# Sequence changes in a minibinder for ribose-5-phosphate isomerase B

Target, ribose-5-phosphate isomerase B: MADSCPVRVYLGADHAGFELKNHLVEHLREQGHEVTDVGPAEYDPADDYPAFCVEAARRVVADEGSLGIVIGGSGNGEQIAANKVPGARAGLAWSVETAKLTREHNHAQLIGVGARMHTTEQAVEIVEAFLATEPSPDERHGRRVRQLLDYERTGTPPALP

Starting binder: GLSPEKRERAEAIEREYKAVAIELDRVAYQIKFEGGPNIPELKREAMRLDRALHELSIALYRLRQ

In silico complex, binder last:
């Protein structure tokens, strides 16, 4: 029945990601996830990608254990915008493998997905892989995430080796 | 590399993509800054152009596989 644990998921997009976002909202709800559509609610071809992507990341950081998907043409700007939110880690995912790796190795809470880079079916597979993957408990990955968080908090760069 | 035929087709798709993207920008500008009673029609046209960009991107990707 429910082969995966339900996840609280936040989705944001710009106009290029609008239709894929709406499809994913419906699809993930059908799978039993608690999905919040951060927007946009209506298609606006003149919108700018940062607003909804930053808000999605802010909600993810504020809601421990939740995950996020930010969607645009290529996904690059969207994941960059999400990464401006303190505490957020957003990976760019362009395949099932990269979605799993950013979750496992980078403990990403969000991914950026390019609606223009994938068929709907491919994008669904990427998102599903991300949501179904647990962070790796390997000490190396946690250590590296802490370095990013410490730099973000203090402004002090990690020491050069 | 691509065969000469595939390269020519890829370049044609890229040209069409750029033309459609320019038109989408023009329509988006009209919606945002010019306004008027035809906004719903302009939004439908923008969405059609956006879907065309998606289809062209997929076509280019498949050609290069």
């Amino acid at each position: 029945m429910a082969d995966s644990c339900p996840v609280r998921v936040y989705l944001g997009a710009d106009h290029a990601g609008f239709e894929l976002k709406n499809h994913l909202v419906e699809h993930l709800r059908e799978q039993g996830h608690e999905v919040t559509d951060v927007g946009p609610a209506e298609y606006d071809p003149a919108d700018d990608y940062p607003a909804f992507c930053v808000e999605a990341a802010r909600r993810v950081v504020a809601d421990e254990g939740s995950l996020g998907i930010v969607i645009g043409g290529s996904g690059n700007g969207e994941q960059i915008a999400a990464n401006k939110v303190p505490g957020a880690r957003a990976g760019l995912a362009w395949s099932v493998e990269t979605a799993k790796l950013t979750r496992e190795h980078n403990h990403a809470q969000l991914i950026g997905v390019g609606a223009r880079m994938h068929t709907t079916e491919q994008a669904v597979e990427i998102v599903e892989a991300f949501l179904a993957t647990e962070p790796s408990p390997d000490e190396r990955h946690g250590r590296r995430v802490r370095q990013l968080l410490d730099y973000e908090r203090t402004g002090t760069p990690p020491a050069l080796p | 590399g691509l065969s000469p035929e595939k390269r020519e087709r890829a370049e044609a798709i890229e040209r069409e993509y750029k033309a459609v993207a320019i038109e989408l920008d023009r329509v988006a500008y009209q919606i945002k800054f010019e306004g008027g009673p035809n906004i719903p029609e302009l939004k439908r046209e923008a969405m059609r152009l956006d879907r065309a960009l998606h289809e062209l991107s997929i076509a280019l990707y498949r050609l290069r596989q």

All structures were computed rather than measured, and the effect of each replacement was judged from how a predictive model scored the interface.

## Round 1: D50E

D50, in the binder's second helix, was lengthened to glutamate. The aspartate had formed a salt bridge with target R116, and it both hydrogen-bonded to and rested against target Y43.

Predicted affinity was essentially unchanged, and the starting design remained the parent, the best design so far. E50 kept the salt bridge and hydrogen bond but packed against target H15 and A16 instead of Y43. Binder H54 also gained a hydrogen bond to the backbone of target H118. The carboxylate apparently did the same job from either length, with no net gain from the shifted contacts.

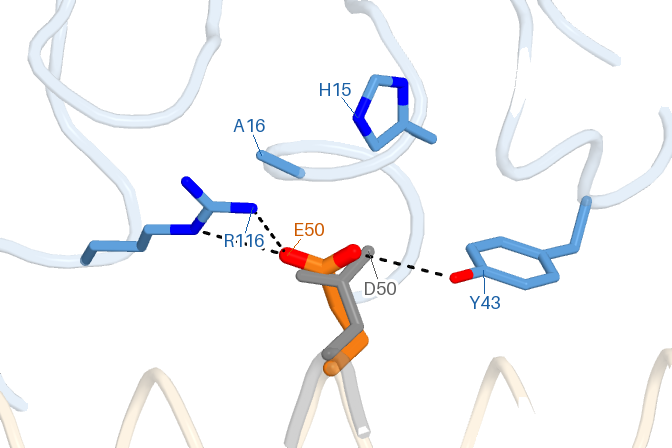
D50E near target H15, A16, Y43 and R116, with the old side chain in gray, the new one in orange and the target's residues in blue. Dashes in these pictures mark polar contacts in a single prediction; only those that persist from model to model count as bonds in the text.

## Round 2: H54R

One turn along the same helix, binder H54 was replaced with arginine. The histidine had made a hydrogen bond to the backbone of target A115.

The arginine design was superior by the score and became the parent. R54 hydrogen-bonded to the backbones of target A115 and H118 and to T120, while lying against A115 and R116. Elsewhere, binder Y17 gained a hydrogen bond to target R116, and binder K32 drew away from target A46. Arginine's long reach and multiple donor groups probably suited this stretch, where a helix gives way to a loop and backbone oxygens can be left available.

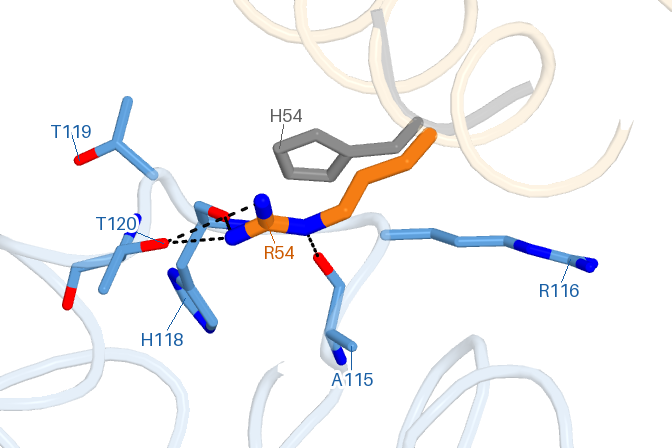
H54R beside target A115, R116, H118, T119 and T120.

## Round 3: R54Q

Glutamine, polar but shorter and neutral, took the place of binder R54, which had linked target A115, H118 and T120 through hydrogen bonds.

Predicted affinity was lower, so arginine stayed. The complex was modelled too uncertainly for new contacts to be read. A single amide may have lacked the reach and the donors to serve all three partners at once.

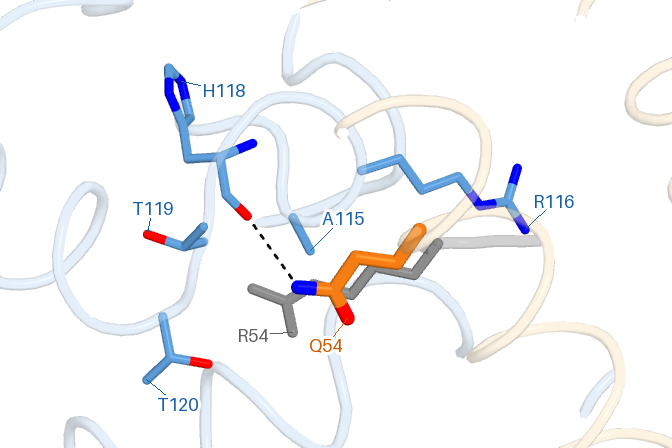
R54Q with target A115, R116, H118, T119 and T120.

## Round 4: R54L

The same binder position was given leucine. Besides its hydrogen bonds, the parent's arginine had packed against target A115 and R116.

This replacement was expected to hurt binding severely and was dropped. No reliable binding arrangement emerged. Leucine could offer nonpolar surface but no side-chain hydrogen bonds, so the result suggested that the polar tip of arginine mattered more than its packing.

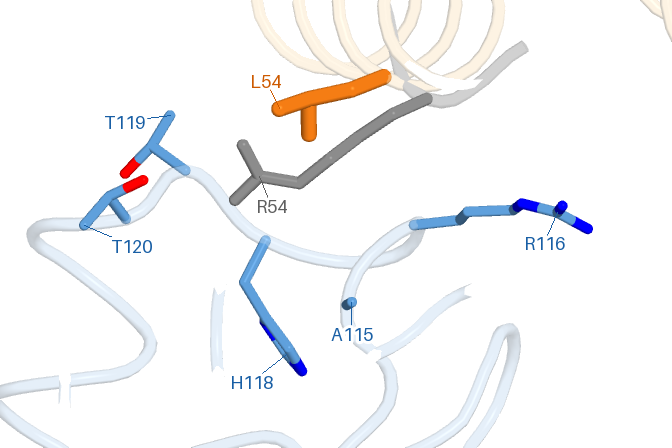
R54L shown against target A115, R116, H118, T119 and T120.

## Round 5: R54Y

Tyrosine was tried next at binder position 54, putting a ring and a hydroxyl where arginine had met the backbones of target A115 and H118 and bonded to T120.

By the score it was inferior to the parent, which was retained. The binder's placement was uncertain, but a rigid ring with one donor seemed a poor substitute for a flexible chain with several. None of the alternatives at this position, including the original histidine, had matched arginine.

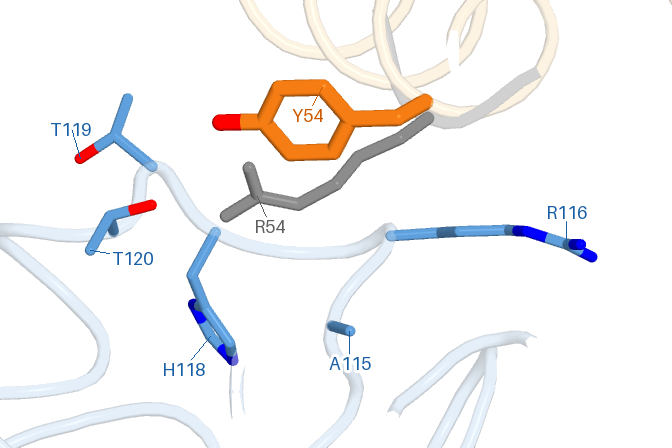
R54Y alongside target A115, R116, H118, T119 and T120.

## Round 6: D50N

Binder D50 was changed to asparagine, which has nearly the same shape but no charge. The aspartate had paired with target R116 and had hydrogen-bonded to and packed against target Y43.

The amide gave a lower predicted affinity and was not kept. Although the model offered no trustworthy contacts, the close match in size pointed toward the chemistry of the end group. Asparagine can still form hydrogen bonds, but it cannot make a salt bridge with R116.

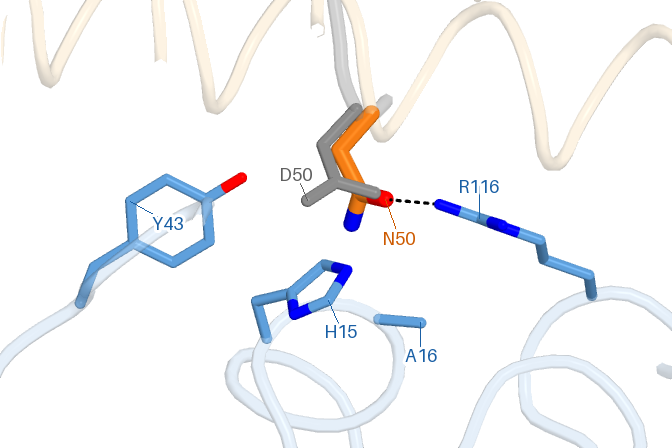
D50N among target H15, A16, Y43 and R116.

## Round 7: L53R

Arginine replaced L53 in the binder's second helix, where the leucine had rested against target R116.

The variant was inferior by the score, and leucine was retained. Its position on the target could not be established with confidence. A bulky guanidinium group may have been hard to accommodate beside the one on R116, though there was no dependable structure to confirm this.

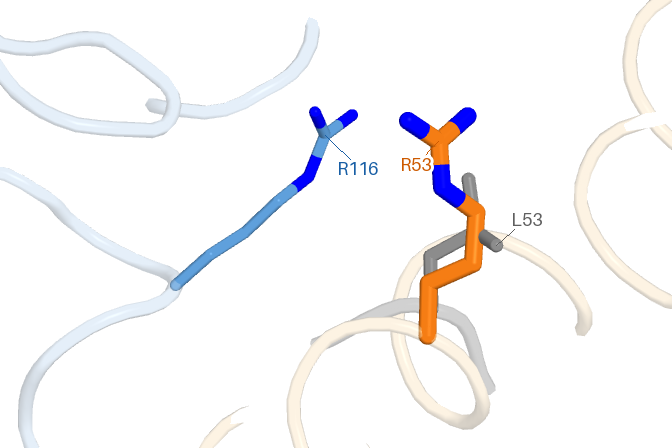
L53R next to target R116.

## Round 8: A46S

Binder A46, early in the second helix, became serine. The alanine had nestled against Y43 and P45 in a target loop, and there was also a hydrogen bond to Y43 involving the backbone.

Predicted affinity fell sharply, leaving the parent in place. The model did not settle on a credible complex. A methyl group suits close contact with tyrosine and proline rings, whereas a hydroxyl there might have given up water without finding a partner. Serine is also less favorable in a helix, which could have added to the cost.

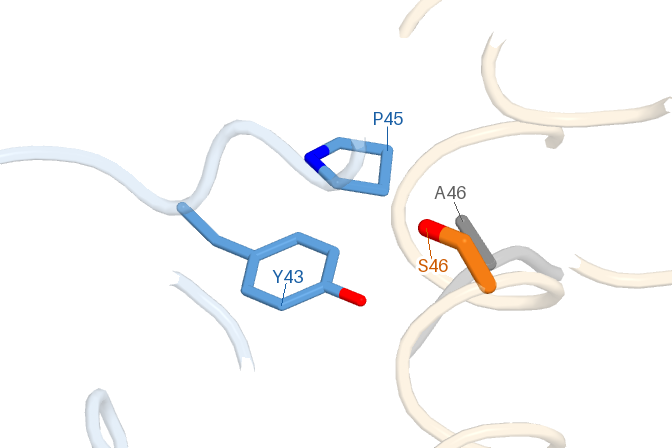
A46S at the binder position facing target Y43 and P45.

## Round 9: R51F

Phenylalanine was substituted for binder R51, which had lain along E19 in a target helix and formed a salt bridge with it.

The change was expected to hurt binding and was set aside. No contacts could be assigned reliably. The likely cost was the loss of the charge pair, since a nonpolar ring could cover part of E19 but could not compensate its carboxylate.

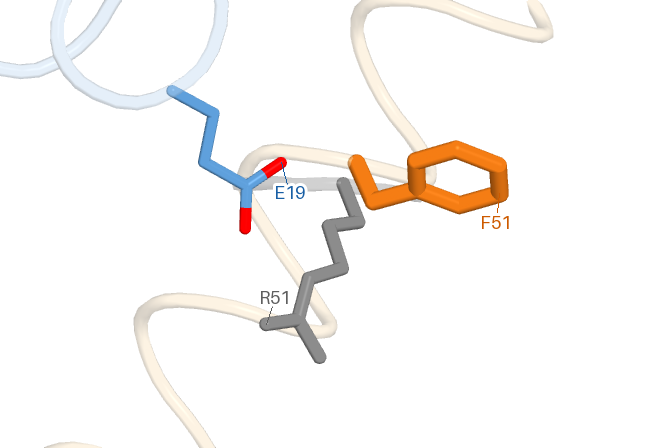
R51F near target E19.

## Round 10: D50I

Isoleucine was placed at binder position 50, where aspartate had engaged both target Y43 and R116.

This design was far inferior by the score, so D50 remained. The predicted arrangement was too doubtful to interpret. Isoleucine removed the charge, as asparagine had, and also the ability to hydrogen-bond through the side chain. That double loss, perhaps together with branching close to the backbone, could account for the larger penalty.

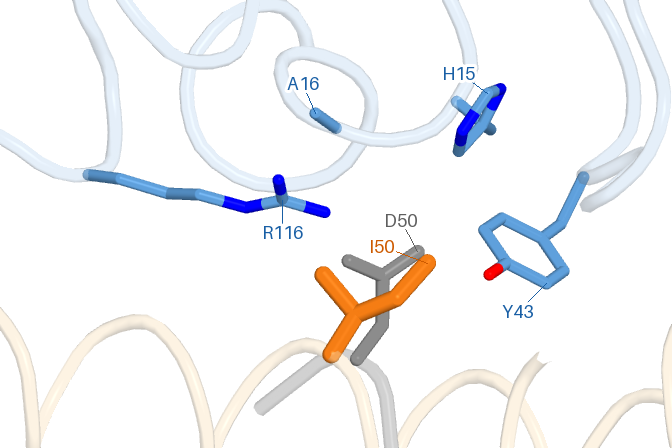
D50I with target H15, A16, Y43 and R116.

## Round 11: L53K

Binder L53, the leucine lying against target R116, was replaced with lysine.

The score was about level with the parent's, and the replacement was not carried forward. K53 brought its positive charge close to R116, and binder Y17 lost its hydrogen bond to that residue. Both changes looked unfavorable, so the contacts did not explain the even result. Lysine's tolerance did suggest that charge alone had not caused the penalty for L53R, and that the bulk or shape of arginine had played a part.

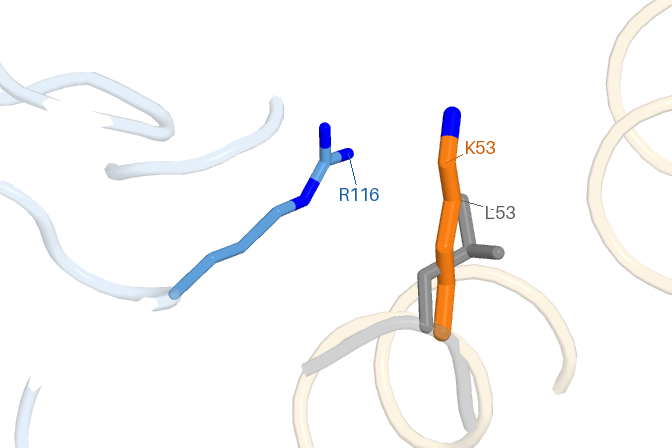
L53K beside target R116.

## Round 12: K32R

In the binder's first helix, K32 was exchanged for arginine. In the parent, the lysine only grazed target A46.

Predicted affinity showed no real change, and K32 was kept. R32 formed a hydrogen bond to the backbone of target A46. Such a bond, probably at the exposed rim of the interface, may have been worth little more than the bonds to water it displaced.

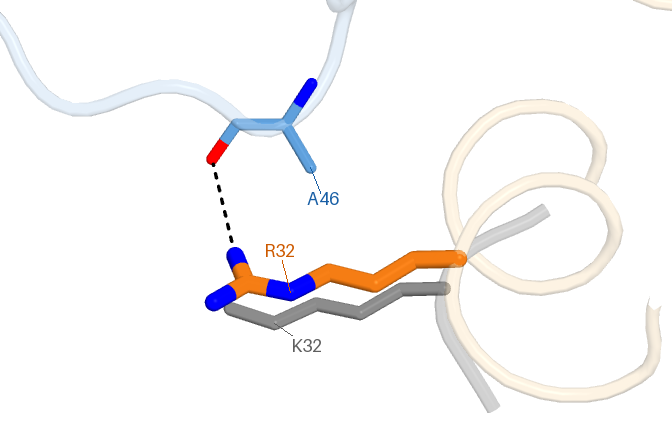
K32R near target A46.

## Round 13: D50E

Glutamate was tried again at binder position 50, this time in the parent carrying R54. The aspartate still had its salt bridge to target R116 and its hydrogen bond and packing with target Y43.

Here predicted affinity was higher, and the design with both E50 and R54 became the parent. E50 preserved all of those interactions and added packing against target H15 and A16. In round 1 it had reached the same two residues but given up its packing on Y43. Since the two parents differed only at position 54, R54 may have seated the helix so that the longer acid could touch all three. A replacement that made no difference in one background had proved worth retesting in another.

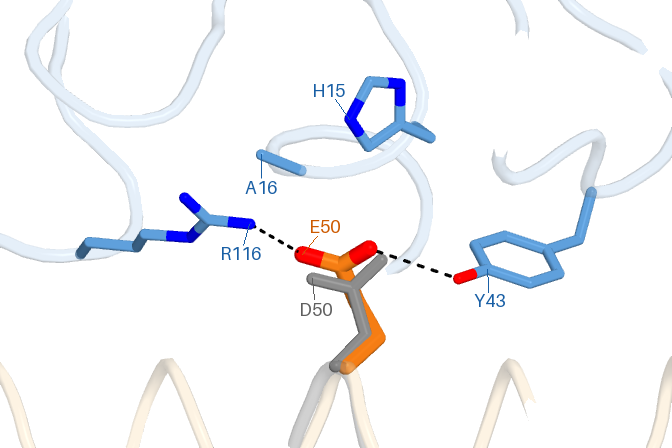
D50E in the R54 background, with target H15, A16, Y43 and R116.

## Round 14: S57G

Farther along the second helix, binder S57 was reduced to glycine. The serine had pressed against target R116 and hydrogen-bonded to its backbone.

The glycine design was far superior by the score and took over as the parent. G57 itself made almost no contact with R116. However, binder I58 gained a backbone-to-backbone hydrogen bond with R116, and binder Y17 now packed against that arginine. Removing the side chain probably let the two chains approach more closely. The neighbors' gains appeared to outweigh both the lost serine bond and glycine's usual cost to helix stability.

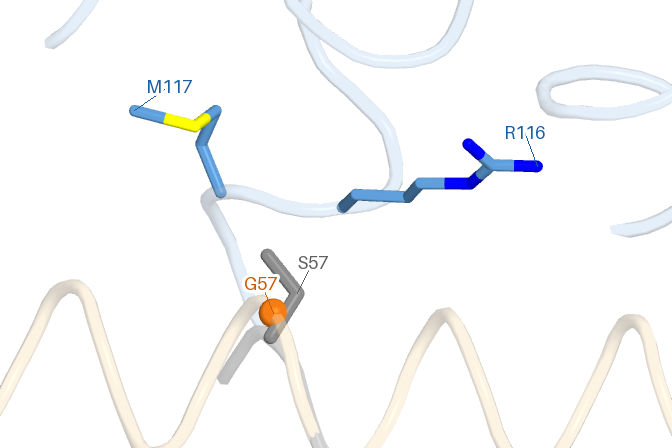
S57G next to target R116 and M117.

## Round 15: E50V

Valine replaced binder E50, which had packed against target H15, A16 and Y43, hydrogen-bonded to Y43 and paired with R116.

A much lower predicted affinity ruled the replacement out. The model gave no dependable placement for this variant. Short, branched and nonpolar, valine could supply neither polar interaction, and its result echoed that of isoleucine. Taken together, the variants at position 50 argued for a carboxylate.

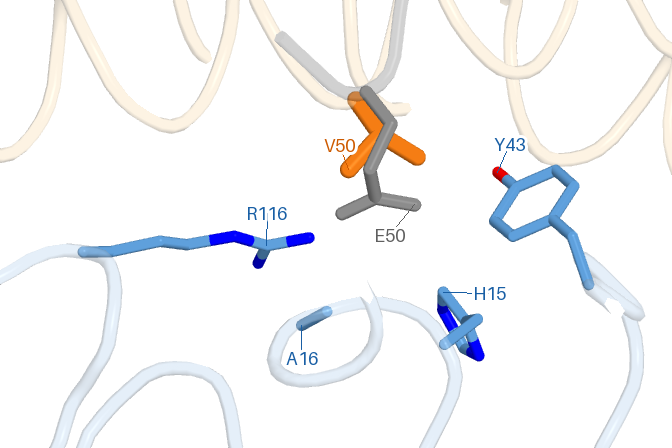
E50V among target H15, A16, Y43 and R116.

## Round 16: I58D

Binder I58 was changed to aspartate. Its side chain had rested on target M117, H118 and T119, while its backbone bonded to that of R116.

Aspartate was expected to hurt binding greatly, and isoleucine stayed. The resulting complex was too uncertain to describe. A short, charged group probably could not replace the broad nonpolar contact, and it would have been costly to shield from water against this patch.

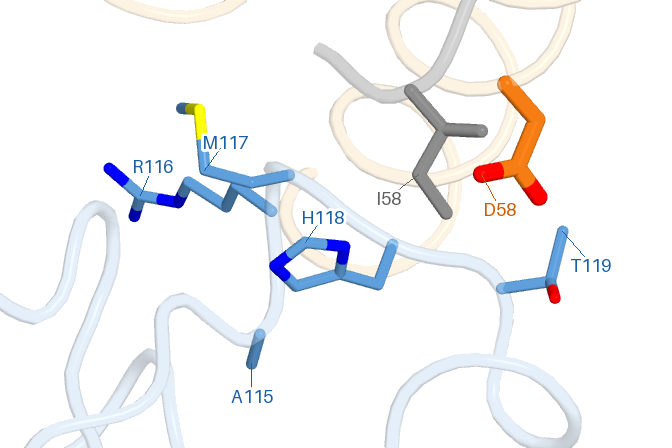
I58D with target A115, R116, M117, H118 and T119.

## Round 17: A28P

Proline was introduced at A28 in the binder's first helix, where the alanine had touched target P45.

The variant was inferior by the score and was not adopted. P28 packed against target A46 instead of P45, and binder I31 also lost its contact with P45. Proline lacks the backbone NH needed for a helical hydrogen bond, so it may have distorted the helix and moved both residues off the target's proline ring.

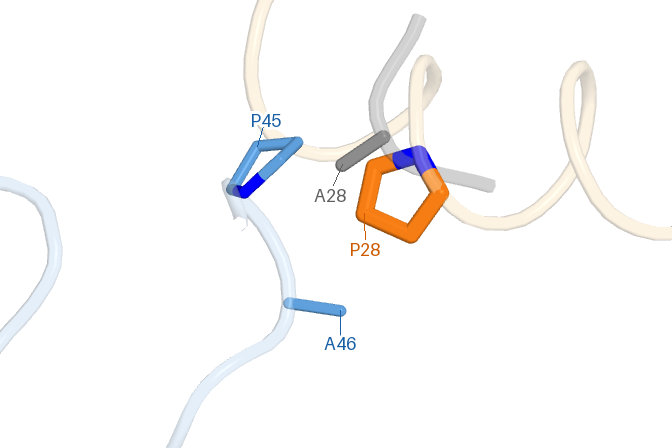
A28P beside target P45 and A46.

## Final design

The best design overall was the parent from round 14, carrying H54R, D50E and S57G. It was far superior to the starting binder by the score, and its interface was predicted with confidence.

Final binder: GLSPEKRERAEAIEREYKAVAIELDRVAYQIKFEGGPNIPELKREAMRLERALRELGIALYRLRQ

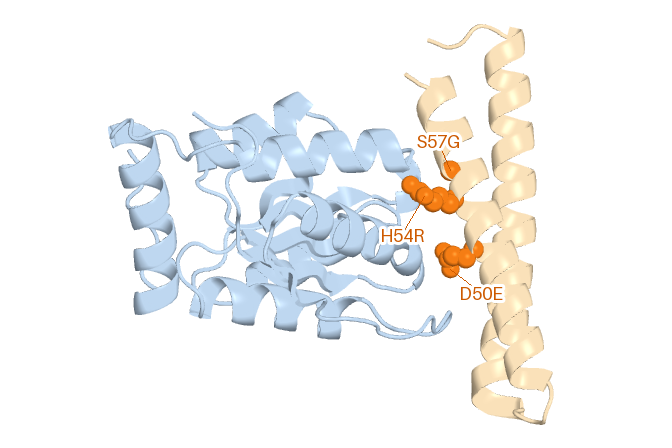
The whole final complex, with the target in pale blue, the binder in pale orange and the side chains that differ from the start as orange spheres.

## What the predictions favored

The binder's second helix carried most of the modelled interface, with target R116 at its center. The predictions favored an acid at binder position 50 to pair with R116 and bond to Y43, preferably glutamate once R54 was present. They favored arginine at 54 for hydrogen bonds to target A115, H118 and T120, and glycine at 57, apparently to allow a close backbone approach.

Around these, the preferred binder residues were a small nonpolar A46 against target Y43 and P45, a positive R51 opposite target E19, and a hydrophobic I58 on target M117 to T119. Binder A28 and I31 covered target P45, and binder Y17 and L53 flanked R116. Binder M47 on target F18, E19 and Y43, and binder Y61 on target M117, added packing, although neither was varied.

The predictions argued against neutral residues at binder position 50, especially branched nonpolar ones, and against giving up arginine at 51 or 54. They also disfavored serine at 46, aspartate at 58, arginine at 53 and proline at 28. Lysine at 53 and arginine at 32 were tolerated but brought no expected gain in affinity.